Minibinder substitutions against a DUF2000 domain-containing protein from Actinomycetes

Target sequence: MPTNAPEPTSPPASGHLSSPAAHEELCVLVIDEELPRWLASNATAVLGVALGAHGLIQAGPELPDTDGHYHPGIGTTPLPVLASPREELPALRLKAINSNITVLDFNDAARNSRSYDEYEQKLLTESIGYLGLALFGARKAVKSVSGNLKSLR

Starting binder, 94 residues: MSKYEAFYKALQYIMAFDKGRLTDGEEAERLREGFIEGINYLIENFSKEEILELMRRFADEYLDAFEEALDKGLSGEEFLEYFTRKALEVIARR

The site is a mostly helical patch of the target, made up of E87, E88, P90, A91, L92, L94, K95 and N98, with N148 in a nearby loop. The starting binder meets it with Y4, Y8, L11, Q12, M15 and K19 from helix 1, and with R57 and F58 from helix 3. All structures and binding outcomes here are computed predictions, not measurements. Each candidate is built on and compared with the template, meaning the best design so far.

The starting binder is changed by M15R. What follows for predicted binding is a large impairment. Binder M15 lies against target L94 and N98 and makes a backbone hydrogen bond to N98. With arginine there, no reliable complex emerges. A positive charge may be unwelcome beside the hydrophobic L94 and the like-charged K95 of the target.

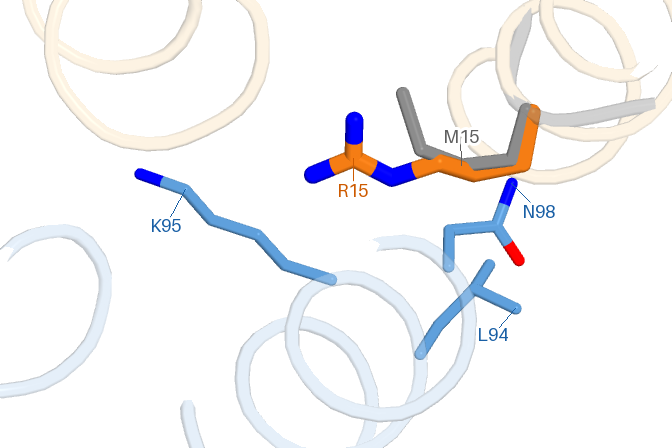
M15R laid onto the earlier design's pose near L94, K95 and N98, with the old side chain in gray, the new one in orange and target residues in blue. Here and below, any dashes link polar atoms that lie close in one sampled model; the text counts only contacts that most of the models share.

What M15Y does in the model is boost binding. The tyrosine keeps the contacts with target L94 and N98 and also reaches K95, although the backbone hydrogen bond to N98 is gone. A flat ring can rest along the hydrocarbon stem of a lysine, and this broader coverage probably outweighs the lost bond. The candidate becomes the template.

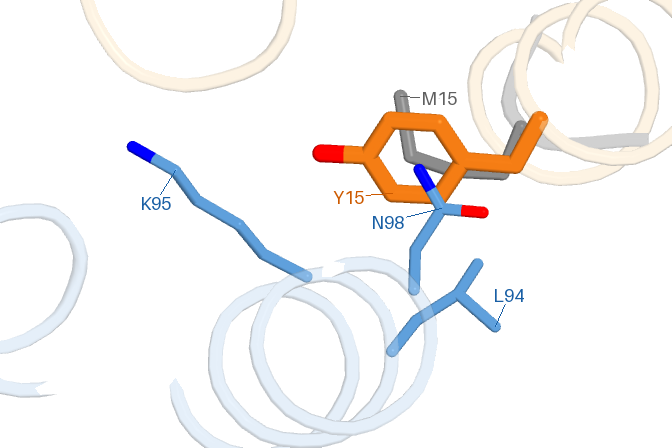
M15Y beside target L94, K95 and N98.

The Y8W and R57K variant is predicted to bind less strongly. Binder Y8 covers target P90, A91 and L94, whereas tryptophan misses A91. Lysine at 57 retains both the arginine's salt bridge to target E88 and its backbone hydrogen bond to K95. Elsewhere, binder D18 gains a hydrogen bond to target N98 and binder F58 touches E88, but binder Y4 loses its hydrogen bond to E88. The cost cannot be assigned to either substitution, and neither is kept.

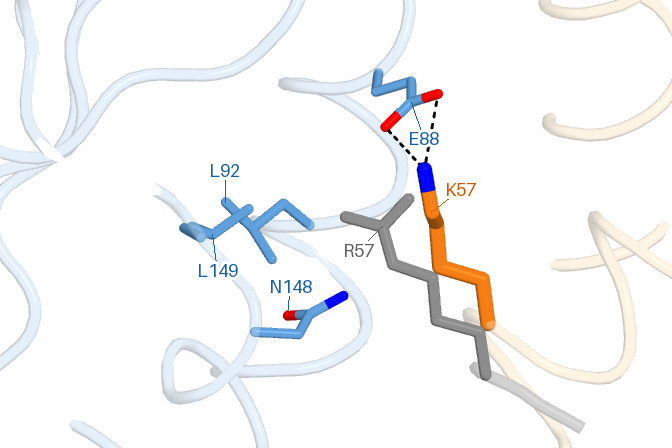
R57K with target E88, L92, N148 and L149.

Introduced into the template, Y4L is a setback for predicted binding. Leucine still touches target E87 and E88 but has no hydroxyl to continue the tyrosine's hydrogen bond to E88. A new hydrogen bond from binder D18 to target N98 does not make up the difference. The missing hydroxyl may matter, or the shorter, branched side chain may simply fit less well. Y4 stays.

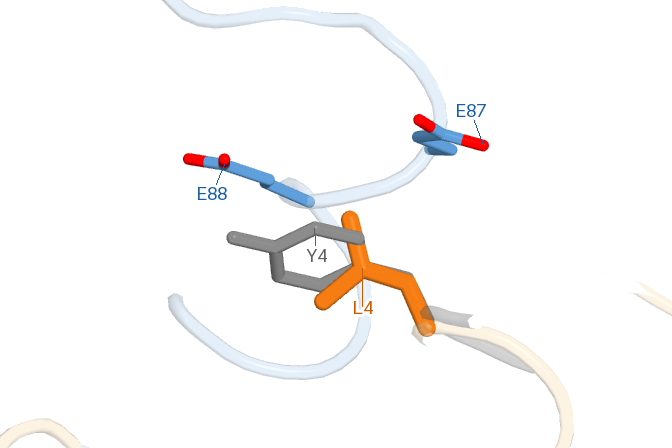
Y4L next to target E87 and E88.

The template is changed by Y15L, and a large impairment of binding is predicted. The tyrosine spans target L94, K95 and N98, while the leucine variant has no dependable placement on the target. Since methionine also supports a complex, being hydrophobic is apparently not enough at this position. Leucine may lack the reach of the other two.

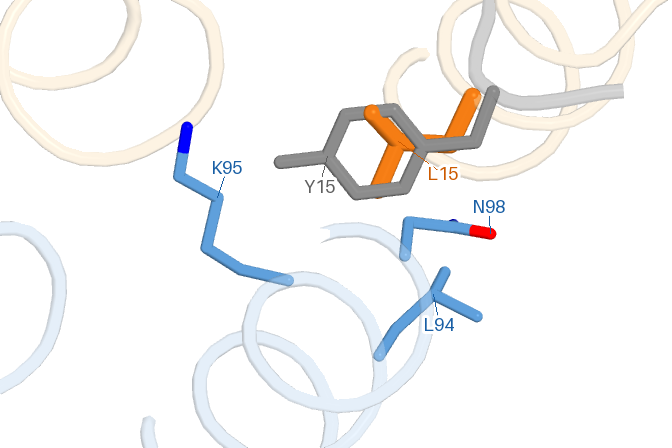
Y15L with target L94, K95 and N98.

What Y8W and Y15L do together is greatly reduce predicted binding. Both tyrosines are replaced, and they jointly cover the target from P90 to N98. The model cannot settle on a complex. Y15L has that effect alone, so this candidate says little about W8 except that it offers no rescue.

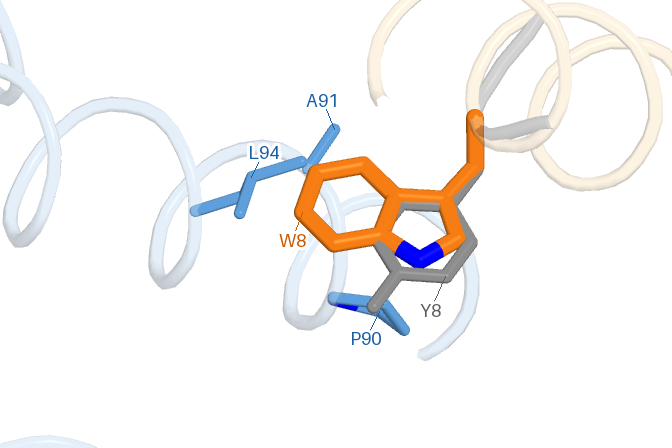
Y8W laid onto the earlier design's pose, near target P90, A91 and L94.

The L11F variant probably binds far less strongly, according to the model. Binder L11 sits against target A91 and L94, in the hydrophobic middle of the site. Phenylalanine yields no trustworthy arrangement to inspect, but a rigid ring may be too bulky where the two helices come close.

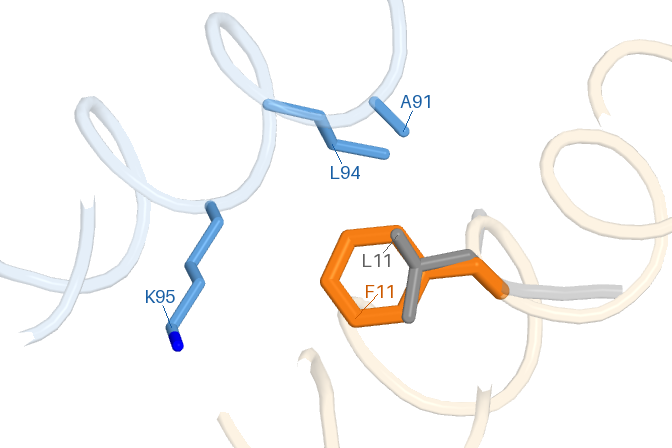
L11F superimposed on the earlier design's pose, with target A91, L94 and K95.

Introduced into helix 3, F58M is a major setback for predicted binding. The binder's phenylalanine rests on target A91, L92 and K95, and with methionine the docking becomes uncertain. A thin, flexible chain probably cannot replace the broad face of the ring. The template keeps F58.

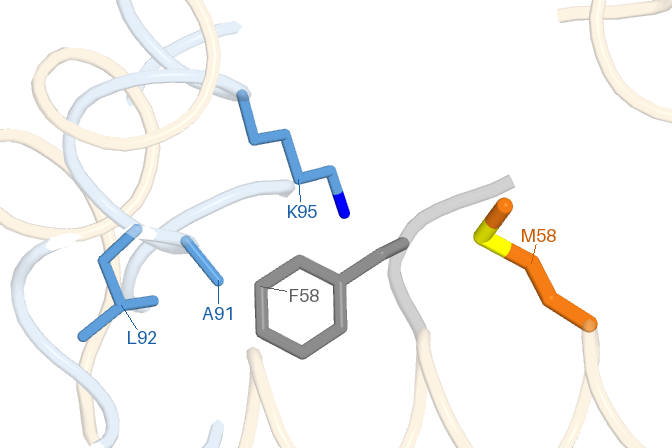
F58M placed on the earlier design's pose, with target A91, L92 and K95.

The binder is changed by Y4W and L11M, with about no net effect on predicted binding. Tryptophan stays on target E87 and E88, gives up the hydrogen bond to E88 and extends to A91. Methionine touches target A91 and L94 just as leucine does, perhaps because it can bend into the same space. Both could be harmless, or one could offset the other. The template is unchanged.

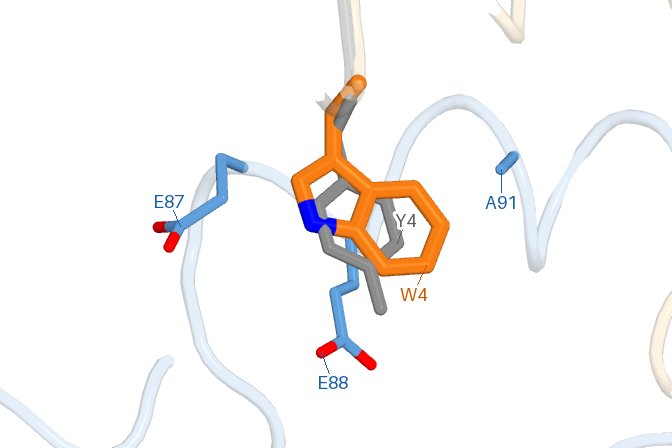
Y4W with target E87, E88 and A91.

What Y8M and R57F do, as modelled, is reduce binding. Methionine at 8 keeps target P90 and L94 but loses A91, and binder L11 also loses touch with A91. Phenylalanine at 57 retains the backbone hydrogen bond to target K95 and lies against L92, K95 and V145, but it cannot form the salt bridge to E88. Either the thinner coverage of A91 or the missing charge pair could be responsible, and the pair is dropped.

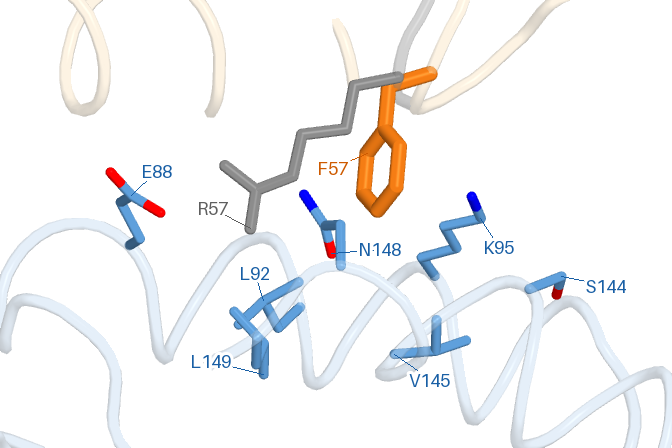
R57F among target E88, L92, K95, S144, V145, N148 and L149.

The R57Y variant is expected to bind less strongly. Tyrosine preserves the backbone hydrogen bond to target K95, forms a hydrogen bond to the backbone of V145 and touches N148. However, the salt bridge to target E88 disappears, as does the hydrogen bond from binder Y4 to that glutamate. With only one substitution involved, this suggests that pairing with E88 is worth more than the new contacts around V145 and N148. R57 stays.

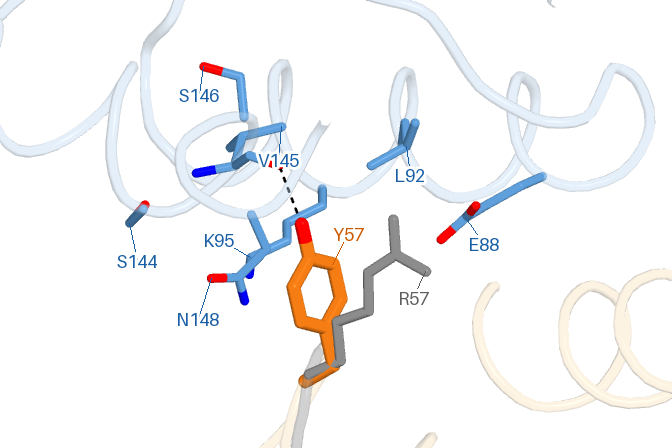
R57Y among target E88, L92, K95, S144, V145, S146 and N148.

Introduced together, L11I and Y15H are a severe setback for predicted binding. The template's L11 and Y15 flank target L94, and with both replaced no convincing complex forms. Isoleucine branches close to the backbone, which alters the fit, and histidine is smaller and more polar than tyrosine. Either could be the cause.

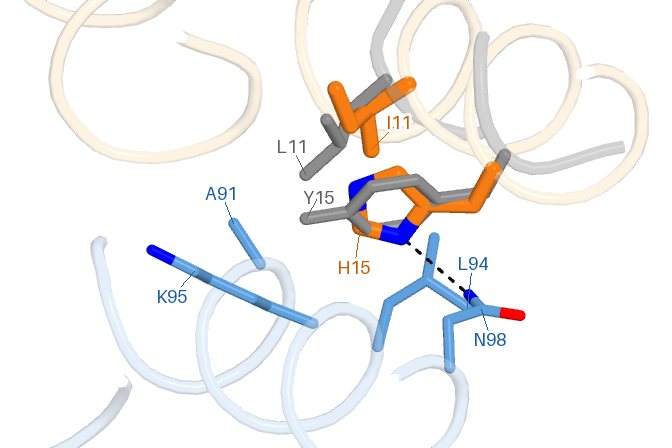
Y15H and L11I with target A91, L94, K95 and N98.

The binder is changed by Q12R and K19Q. What follows is a predicted enhancement of binding. Arginine at 12 leans on target L94 as the glutamine does. At 19, the lysine's hydrogen bond to the backbone of target N98 gives way to a glutamine hydrogen bond to N98 itself, and the two residues stay in close contact. Amides pair well because each can both donate and accept, which may help here, but neither substitution is tested alone. Both enter the template.

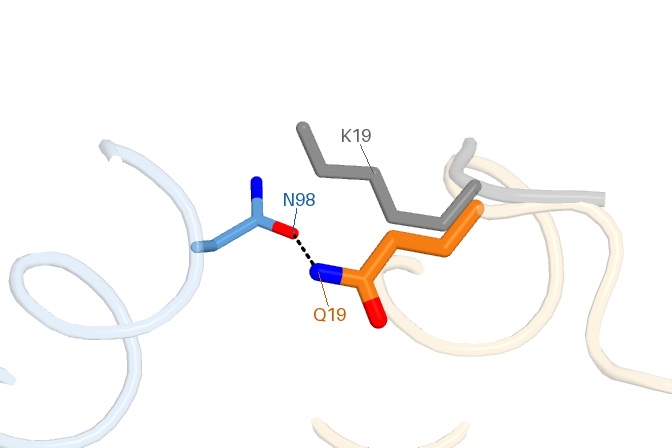
K19Q beside target N98.

What Y4M does is boost predicted binding by a wide margin. Methionine lies against target E87 and E88 without the tyrosine's hydrogen bond to E88, so that bond is evidently dispensable. The contacts do not explain the gain, since leucine touches the same residues and fares worse than tyrosine. Possibly a long, unbranched chain follows the glutamates' hydrocarbon stems more closely. M4 is carried forward.

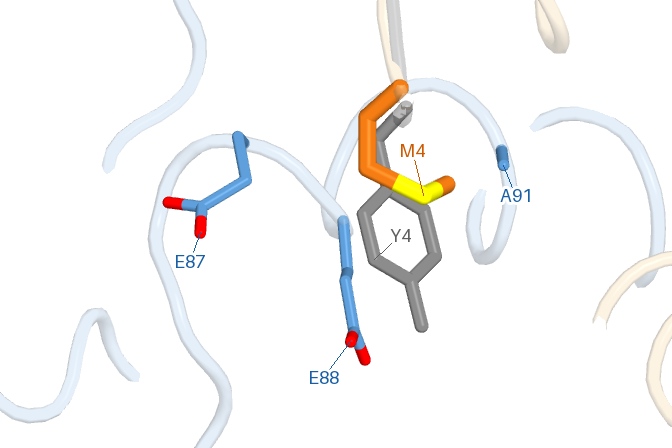
Y4M with target E87, E88 and A91.

The F58Y variant is predicted to bind much less strongly than this template. Tyrosine touches the same target residues as phenylalanine, A91, L92 and K95, so the contacts leave the drop unexplained. One possibility is that the added hydroxyl is crowded or buried without a partner.

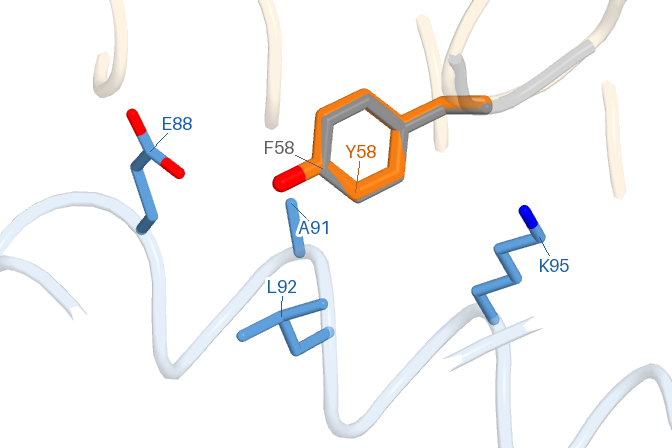
F58Y with target E88, A91, L92 and K95.

Introduced into helix 1, L11T is a large setback for predicted binding. The leucine's contact with target A91 and L94 gives way to a complex the model cannot place with any certainty. Threonine is short, polar and less suited to helices, so it probably leaves this hydrophobic spot poorly filled.

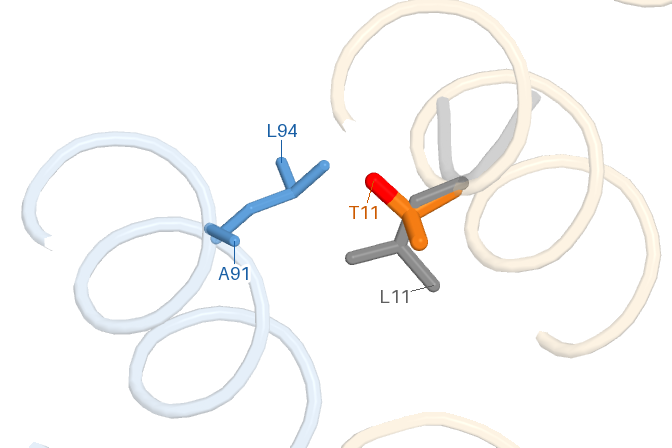
L11T overlaid on the earlier design's pose, near target A91 and L94.

The template is changed by M4I and R57K, and predicted binding is greatly impaired. Isoleucine still touches target E87 and E88, lysine keeps the salt bridge to E88 and the backbone hydrogen bond to K95, and binder D18 gains a hydrogen bond to target N98. Nothing in these contacts accounts for the loss. A poor fit for branched residues at 4 would agree with Y4L, but R57K also appears in an earlier weaker candidate, so the two cannot be separated. Neither is kept.

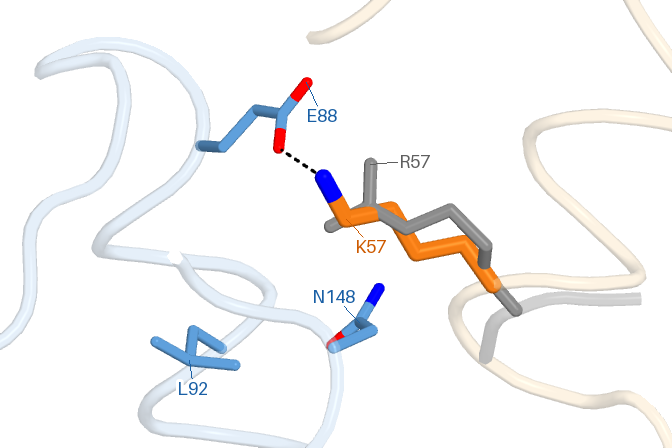
R57K with target E88, L92 and N148.

The best design overall carries Y4M, Q12R, M15Y and K19Q. It has a confidently modelled interface and is predicted to bind far better than the starting binder.

Final sequence: MSKMEAFYKALRYIYAFDQGRLTDGEEAERLREGFIEGINYLIENFSKEEILELMRRFADEYLDAFEEALDKGLSGEEFLEYFTRKALEVIARR

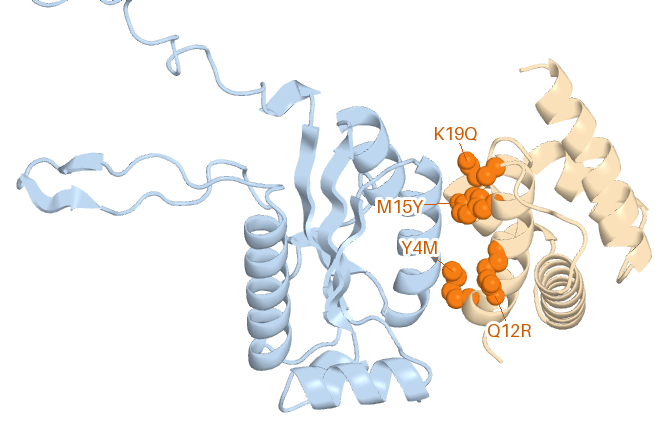
The whole final complex, with the target in pale blue, the binder in pale orange and the side chains that differ from the start as orange spheres.

The predictions favor a closely fitted hydrophobic core over target A91, L92, L94 and the stem of K95, supplied by binder positions 11, 15 and 58. Position 11 suits leucine, with methionine apparently tolerated, while phenylalanine and threonine are best avoided. Position 15 does best with tyrosine and accepts methionine, but not leucine or arginine. Position 58 needs phenylalanine, as neither methionine nor tyrosine stands in for it. Isoleucine at 11 and histidine at 15 are disfavored as a pair.

Around that core, the predictions favor methionine at binder position 4, against target E87 and E88, over tyrosine or branched aliphatic residues. They favor keeping arginine at 57 to pair with E88 rather than trading it for an aromatic ring, and lysine there shows no benefit. Tyrosine at 8 covers target P90, A91 and L94, though its replacements are tested only in combination. Arginine at 12 by target L94 and glutamine at 19 by target N98 are favored together.